# Shaping an antibody against KhpA

The antibody covered a patch of the bacterial RNA-binding protein KhpA where short helical stretches flank a loop containing glycine, arginine and glutamine. The surface mixed acidic, hydrophobic and basic side chains with exposed backbone.

Target sequence: MTPPRKPTCQTPTTRNSPDPIGEWSVKELVEYIAKLLVDSPDEVSVGEGLVGRTTIIELSVAPDDLGQVIGRQGRTARALRTVLAAAAARENGKAVLEIVE

Starting antibody Fv: VH: QVQLQQPGAELVQPGTSVRLSCKASGYRFNNYTMHWVKQRPGQGLEWIGEIAIYNDNINYNEKFKTKATLTVDKSSSTAYMQLSSLTSEDSAVYYCTRDHLETGPLEYWGQGTLVTVSA VL: DIQMTQSPASLSASVGETVTITCRASGNIGDKLAWYQQKQGKSPQLLVYNADKLADGVPSRFSGSESGTQYSLKINSLQPEDFGSYYCQHIGDDAYTFGSGTKLELK

Predicted complex (target, then binder):
């Protein structure tokens, strides 16, 4: 049984590659997770900015959903920030999460 | 302005139950955890338990699991604690208090309800 | 199951003195420690969170610190309004255990 050939990194593609979670941008990942956490997923909004070399992800949720995304002792927000940092590091980047409102 | 309004006093009979109220205002009630704390006269603080309003998750101090029941009414932004099978050991001031968002410590406190259990 | 051993139980001091109150955790709690002040006849008020962060409006003469499992509240240059009781609290995963308290009295 021969393992498949490893894909070549940095080869440009001309096709769509809408892949599952593993190839999402950090913005898309935060949006997906936040929509699962809250009671009003249609009010989730994620913005993206840049300060220096750091990507700033701004998460906005319905006002009554803030507790869902922050969690007891901030445990949910800390987990979300950890996932974001790991996702950004896989692409040799840095991103931070700001939970607004 | 965050406020937690509690009745000042309750005089109750042994063996009965009492439900203490804590009316919250000045913030989004659903986003926080409400805690309850006991203080007997001249004594220290005892943590009774907490209820996370946004998901109704409750943690009790083991000492109080059969004594206290925590509930909320989201529509009136009011937290409740029922104390059952009252004895003289239940005579105390009972505080409701709201957590600090994201860090957990108890940031805002009601004035407390003095419960007196008298024969 | 973390116990908080608070000392001293009482302390007499004069205005202008510097005092230190300690709590020792029975295990590692990291920065999950808060300090509260309770003046006679009043509700407690948060002084310190995350072991060394001052709550809003708390005067800078208060400071919190940690060393291993020992946590300290220091009050520099005591003022008349600082007398009362002080409590530490472990902000735990399943329980929010208070220390036994320290009564700070005017000498």
């Amino acid at each position: 049984m021969t393992p498949p050939r490893k894909p070549t990194c940095q080869t440009p593609t001309t096709r769509n590659s809408p892949d599952p979670i593993g190839e999402w941008s950090v913005k898309e990942l935060v949006e997906y997770i936040a929509k699962l956490l809250v009671d009003s997923p249609d009010e989730v909004s994620v913005g993206e900015g840049l300060v220096g070399r750091t990507t700033i992800i701004e998460l906005s949720v319905a006002p009554d959903d803030l507790g869902q995304v922050i969690g007891r002792q901030g445990r949910t927000a800390r987990a979300l920030r950890t996932v974001l940092a790991a996702a950004a590091a896989r692409e040799n980047g840095k991103a931070v999460l700001e939970i607004v409102e | 302005q965050v406020q937690l309004q509690q009745p000042g006093a309750e005089l109750v009979q042994p063996g009965t139950s009492v439900r203490l109220s804590c009316k919250a205002s000045g913030y989004r009630f659903n986003n926080y955890t409400m805690h309850w704390v006991k203080q007997r006269p001249g004594q220290g603080l005892e943590w009774i338990g907490e209820i996370a309003i946004y998901n109704d998750n409750i943690n009790y101090n083991e000492k109080f699991k059969t004594k206290a029941t925590l509930t909320v009414d989201k529509s009136s932004s009011t937290a409740y604690m029922q104390l059952s099978s009252l004895t003289s050991e239940d005579s105390a001031v009972y505080y409701c208090t709201r957590d600090h968002l994201e860090t957990g410590p108890l940031e805002y406190w009601g004035q407390g309800t003095l419960v007196t259990v008298s024969a | 199951d973390i116990q908080m051993t608070q000392s001293p139980a009482s302390l007499s001091a004069s205005v202008g003195e510097t005092v230190t109150i300690t709590c020792r955790a029975s295990g590692n709690i990291g920065d999950k420690l808060a300090w509260y002040q309770q003046k006679q006849g009043k509700s407690p008020q948060l002084l310190v969170y995350n072991a060394d962060k001052l709550a809003d409006g708390v005067p800078s003469r208060f400071s919190g610190s940690e060393s291993g499992t020992q946590y300290s509240l220091k009050i520099n240059s005591l003022q008349p309004e600082d007398f009362g009781s002080y409590y530490c609290q472990h902000i735990g995963d399943d329980a929010y255990t208070f220390g036994s308290g320290t009564k700070l009295e005017l000498k």

All structures and binding effects here were computed, and none was tested experimentally. H: and L: mark the antibody's heavy and light chains, each numbered sequentially; unprefixed residues belong to the target.

In the starting model, H:Arg28 formed a salt bridge with Asp64, H:Asn31 hydrogen-bonded to the neighboring target backbone, and H:Leu101 lay against Leu66 and Ile70. H:Glu50 paired with Arg72 and H:Glu102 with Arg81, while the light chain's third binding loop, CDR-L3, met Arg72 and Gln73. Each mutant was made from the best design so far and compared with it.

## 1. Heavy positions 33, 52 and 101

With isoleucine in place of H:Thr33, phenylalanine in place of H:Ala52 and isoleucine in place of H:Leu101, the modeled antibody appeared better at binding. Positions 33 and 52 had made no steady contact, but now both packed against Arg72, whose long side chain offers nonpolar surface. H:Ile101 still touched Leu66 and Ile70, while H:Tyr54 lost its hydrogen bond to the Arg72 backbone. The added packing plausibly helped, although no mutation was tested alone. All three were kept.

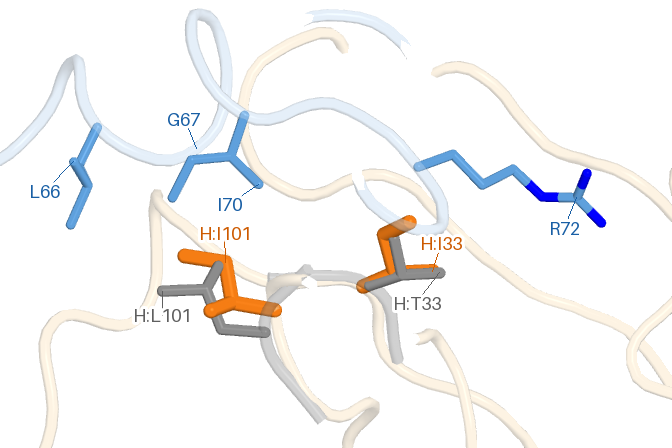
H:Ile101 and H:Ile33 near Leu66, Gly67, Ile70 and Arg72, with old side chains gray, new ones orange and target residues blue. In every panel, a dashed line is a polar contact in that particular model; the text goes by what most predictions agree on, which may be fewer bonds.

## 2. Heavy positions 50 and 54, light position 94

A mutant with lysine in place of H:Glu50, phenylalanine in place of H:Tyr54 and asparagine in place of L:Asp94 was predicted to bind far worse. It could not be placed reliably on the target. Previously, H:Tyr54 had rested on Gly67 and Gln68, and L:Asp94 had grazed Arg72. Reversing the charge of H:Glu50, the salt-bridge partner of Arg72, was a likely but unproven cause. The mutant was discarded.

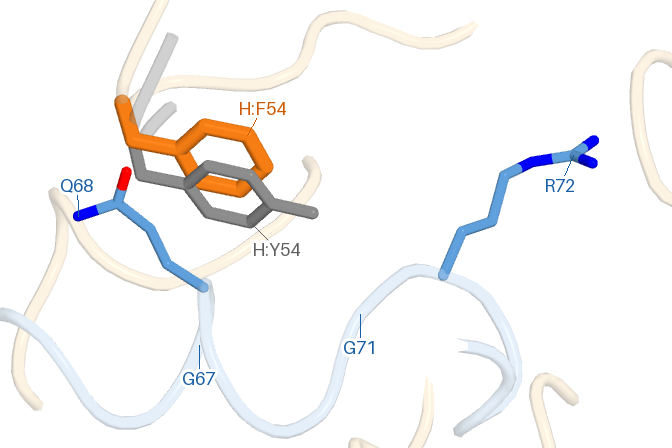
Phenylalanine in place of H:Tyr54, overlaid on the earlier pose near Gly67, Gln68, Gly71 and Arg72.

## 3. Light position 91

Swapping in leucine in place of L:Ile91 gave a stronger predicted binder. Leucine only brushed Gln73, where isoleucine had packed, and L:Tyr96 lost its hydrogen bond to that residue. However, the L:Asp93 backbone gained a hydrogen bond to Arg75. Moving the side-chain branch away from the backbone may have let CDR-L3 settle differently. This became the best design so far.

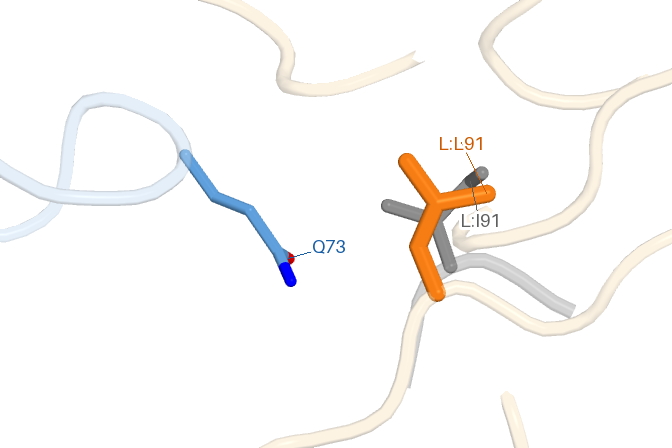
Leucine in place of L:Ile91, beside Gln73.

## 4. Heavy position 101, light positions 94 and 96

With phenylalanine in place of H:Ile101, glycine in place of L:Asp94 and proline in place of L:Tyr96, the antibody showed a large loss in computed affinity. No dependable complex emerged. A ring might have crowded Leu66 and Ile70, or glycine and proline might have reshaped CDR-L3, where the original residues had only lightly touched the target. None was retained.

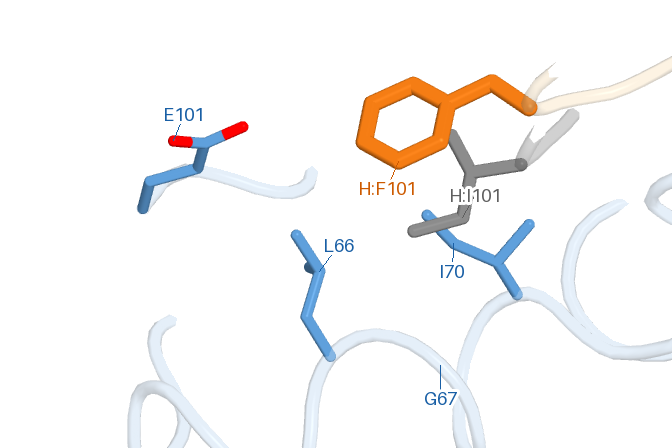
Phenylalanine in place of H:Ile101, overlaid on the earlier pose near Leu66, Gly67 and Ile70.

## 5. Heavy positions 28 and 50, light position 92

Predicted affinity fell steeply with asparagine in place of H:Arg28, lysine in place of H:Glu50 and leucine in place of L:Gly92. The binding geometry was unresolved. The mutations removed the charges that had paired with Asp64 and Arg72, and added bulk where the glycine backbone had bonded to Arg72 and Gln73. Any of these could have mattered, and the set was rejected.

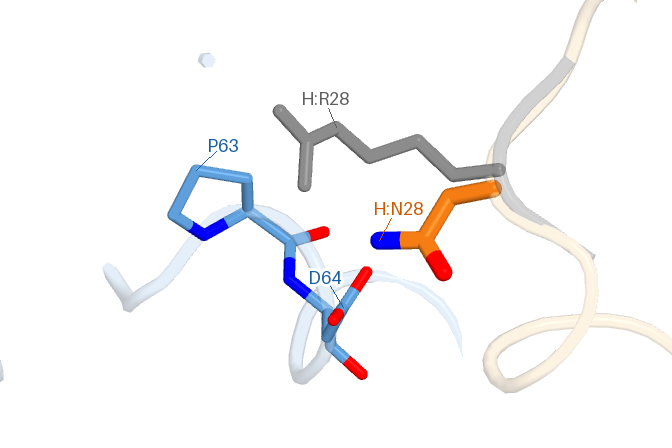
Asparagine in place of H:Arg28, overlaid on the earlier pose near Pro63 and Asp64.

## 6. Light position 93

Once lysine stood in place of L:Asp93, the antibody was expected to grip the target more loosely. The backbone hydrogen bond to Arg72 survived, but the salt bridge and backbone bond to Arg75 disappeared. Lysine packed against Arg75, bringing positive charges together, which probably explained the loss. Aspartate stayed.

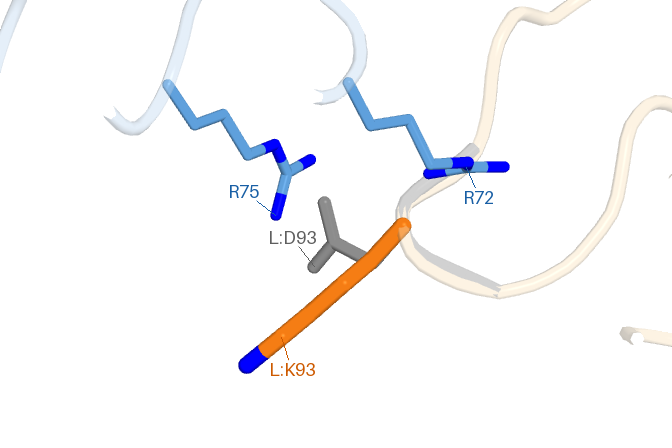
Lysine in place of L:Asp93, with Arg72 and Arg75.

## 7. Light position 92

In the model, threonine in place of L:Gly92 left the antibody much worse at binding. Position 92 lost its backbone hydrogen bonds to Arg72 and Gln73, and L:Asp93 lost its salt bridge to Arg75. New salt bridges from L:Asp94 to both arginines did not compensate. Glycine allows backbone shapes that other residues resist, and the loop may have needed one. Glycine was retained.

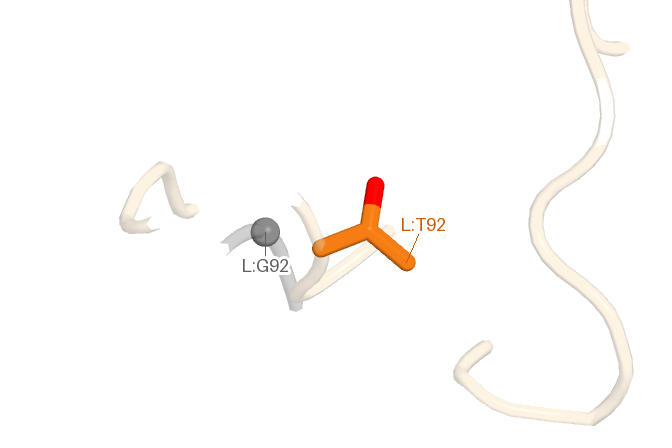
Threonine in place of L:Gly92, with no target residue close enough to be drawn.

## 8. Heavy position 101

Relative to the best design so far, valine in place of H:Ile101 probably bound worse, according to the model. Shorter by one carbon, it still touched Ile70 but no longer reached Leu66. Leucine and isoleucine had each spanned the pair, suggesting that this hydrophobic patch rewarded their extra length. Isoleucine remained.

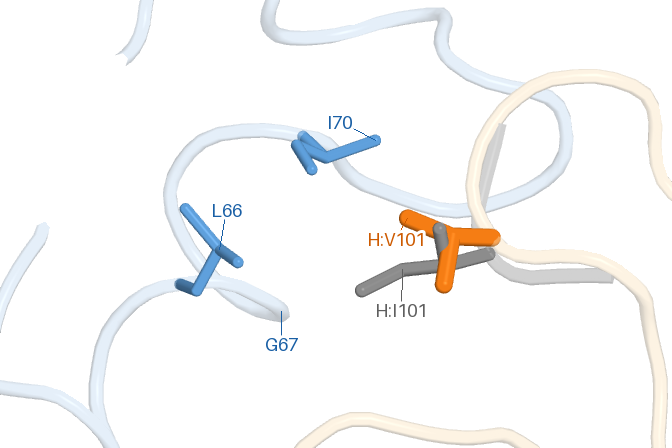
Valine in place of H:Ile101, near Leu66, Gly67 and Ile70.

## 9. Heavy positions 31 and 101, light position 93

Introducing glutamine in place of H:Asn31, valine in place of H:Ile101 and tyrosine in place of L:Asp93 produced a much weaker predicted binder. Its position on the target was uncertain. Asparagine had bonded to the backbone of Pro63, Leu66 and Gly67, an arrangement that a longer amide might not reproduce. Valine had already fared worse alone, and tyrosine removed the charge facing Arg75. The mutant was set aside.

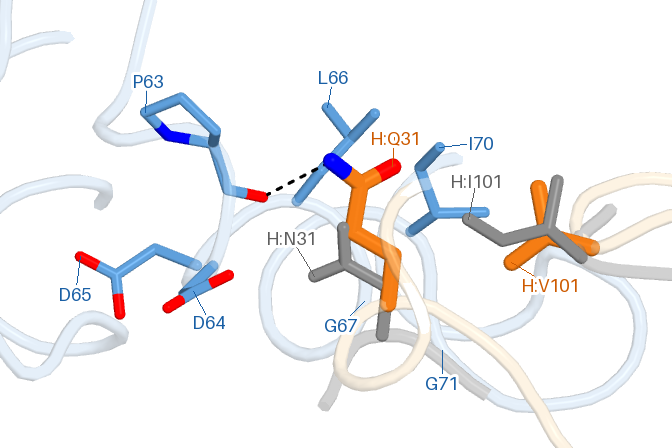
H:Gln31 and H:Val101 near Pro63, Asp64, Leu66, Gly67 and Ile70.

## 10. Heavy positions 31 and 54, light position 96

After arginine was put in place of H:Asn31, aspartate in place of H:Tyr54 and phenylalanine in place of L:Tyr96, modeled affinity showed a large loss. No trustworthy arrangement was found. Arginine may have been too long for asparagine's backbone contacts, and aspartate traded a ring resting on Gly67 and Gln68 for a negative charge near Asp39 and Asp65. L:Tyr96 had made only glancing contact. All three were dropped.

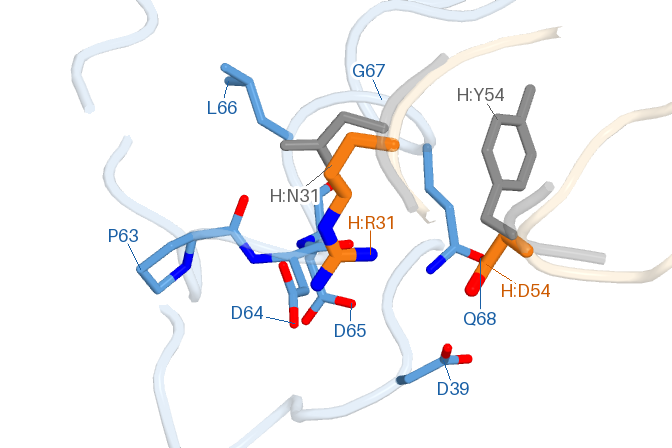
H:Arg31 and H:Asp54, overlaid on the earlier pose near Asp39 and the stretch from Pro63 to Gln68.

## 11. Heavy positions 28 and 103, light position 91

Predicted affinity went down sharply with glycine in place of H:Arg28, arginine in place of H:Thr103 and isoleucine in place of L:Leu91. Glycine gave up the packing on Pro63 and the salt bridge to Asp64, while position 103 still only skimmed Gln73. Restoring isoleucine undid the gain from mutant 3 in its contacts: those to Gln73 returned, and the L:Asp93 backbone bond to Arg75 vanished. The mutations at 28 and 91 may both have contributed, and the mutant was not kept.

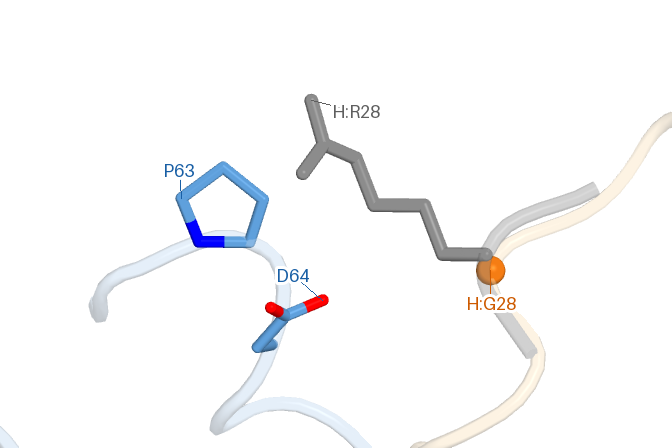
Glycine in place of H:Arg28, near Pro63 and Asp64.

## 12. Heavy positions 50, 52 and 54

With proline in place of H:Glu50, leucine in place of H:Phe52 and threonine in place of H:Tyr54, the computed grip was far looser. The model settled on no credible complex. CDR-H2 had lost its acidic partner for Arg72 along with the rings that covered Arg72, Gly67 and Gln68, and these effects could not be separated. The previous residues stayed.

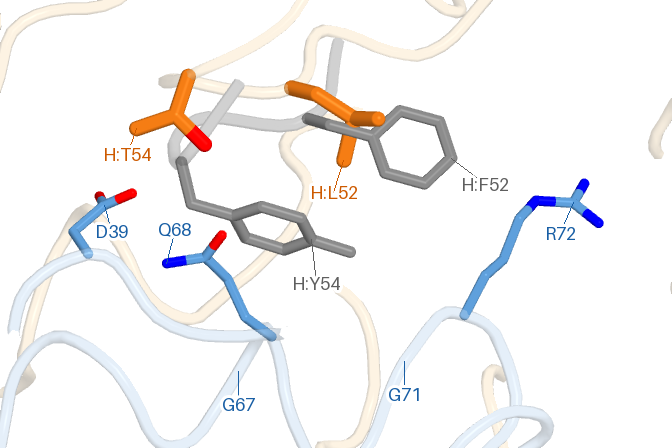
H:Thr54 and H:Leu52, overlaid on the earlier pose near Gly67, Gln68, Gly71 and Arg72.

## 13. Light position 92

Leucine in place of L:Gly92 appeared to leave the modeled antibody far worse at binding. As with threonine, the backbone bonds from position 92 and the L:Asp93 salt bridge disappeared, while L:Leu91 picked up Gln73 and L:Asp94 paired with Arg72. Similar results from such different side chains suggested a need for glycine itself, which was kept.

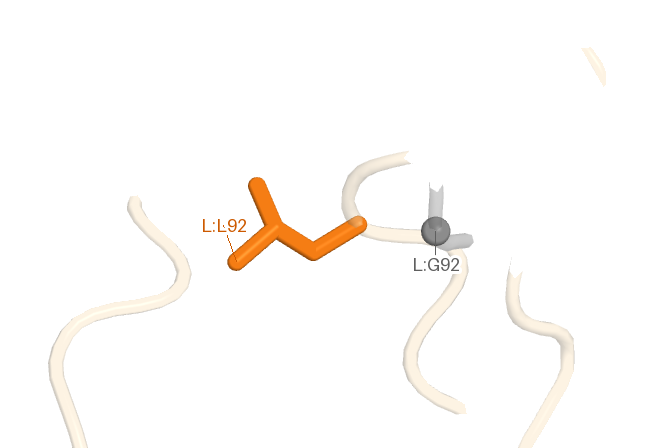
Leucine in place of L:Gly92, with no target residue near enough to show.

## 14. Heavy position 59

The mutant with tyrosine in place of H:Asn59 was predicted to bind worse than the best design so far. Tyrosine packed against Arg72, which asparagine had scarcely reached, so the contacts did not explain the decline. Asparagine was retained.

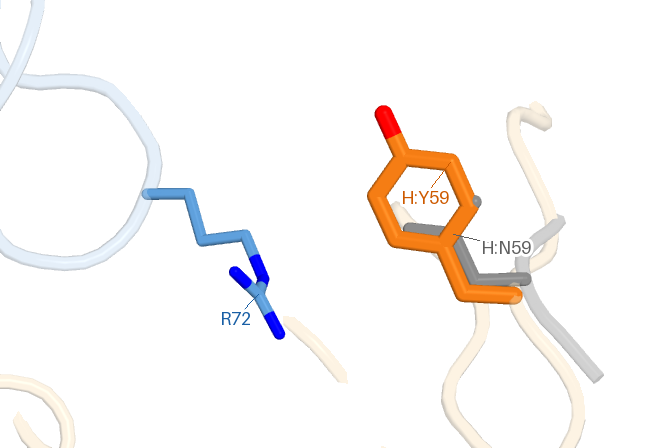
Tyrosine in place of H:Asn59, beside Arg72.

## 15. Heavy position 50

Swapping in aspartate in place of H:Glu50 made the antibody a stronger predicted binder. The shorter acid kept the salt bridge to Arg72 but no longer packed against it. H:Phe52 gained contact with Gly67 and Gly71, and H:Tyr54 left Gly67 and bonded to the Asp39 backbone. Despite lost hydrogen bonds from H:Asn30 to Asp64 and from L:Gly92 to Arg72, the shorter side chain may have seated CDR-H2 better. The mutation was carried forward.

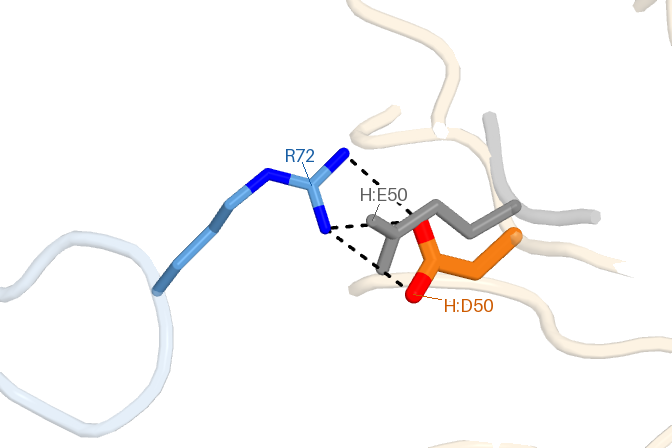
Aspartate in place of H:Glu50, beside Arg72.

## The resulting antibody

Mutant 15 was the best design overall, carrying H:Ile33, H:Asp50, H:Phe52, H:Ile101 and L:Leu91. Its interface was modeled with confidence, and it was predicted to bind far better than the starting antibody.

Final sequence: VH: QVQLQQPGAELVQPGTSVRLSCKASGYRFNNYIMHWVKQRPGQGLEWIGDIFIYNDNINYNEKFKTKATLTVDKSSSTAYMQLSSLTSEDSAVYYCTRDHIETGPLEYWGQGTLVTVSA VL: DIQMTQSPASLSASVGETVTITCRASGNIGDKLAWYQQKQGKSPQLLVYNADKLADGVPSRFSGSESGTQYSLKINSLQPEDFGSYYCQHLGDDAYTFGSGTKLELK

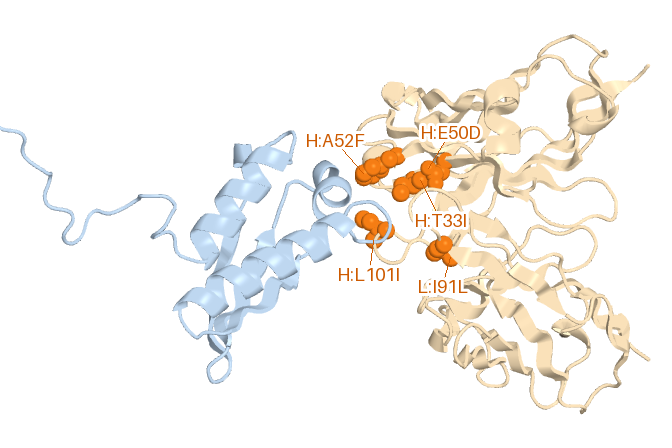
The final complex, with the target pale blue, the antibody pale orange and side chains that differ from the start as orange spheres.

## What the predictions favored

Arg72 lay at the heart of the interface. The predictions favored a short acid facing it at H:50, with hydrophobic packing from H:Ile33 and H:Phe52, although those two were introduced together. Leu66 and Ile70 suited an aliphatic side chain at H:101 long enough to reach both. Along Gln73 and Arg75, the preferred CDR-L3 had leucine at L:91, glycine at L:92 and aspartate at L:93.

Other contacts were never tested singly: H:Arg28 with Asp64, H:Asn31 with the target backbone, H:Tyr54 with Asp39, Asp65 and Gln68, and H:Glu102 with Gly74 and Arg81.

The models argued against lysine facing Arg75, and probably Arg72, as well as a side chain at L:92, valine at H:101 and tyrosine at H:59. Extra contact alone did not guarantee better predicted binding.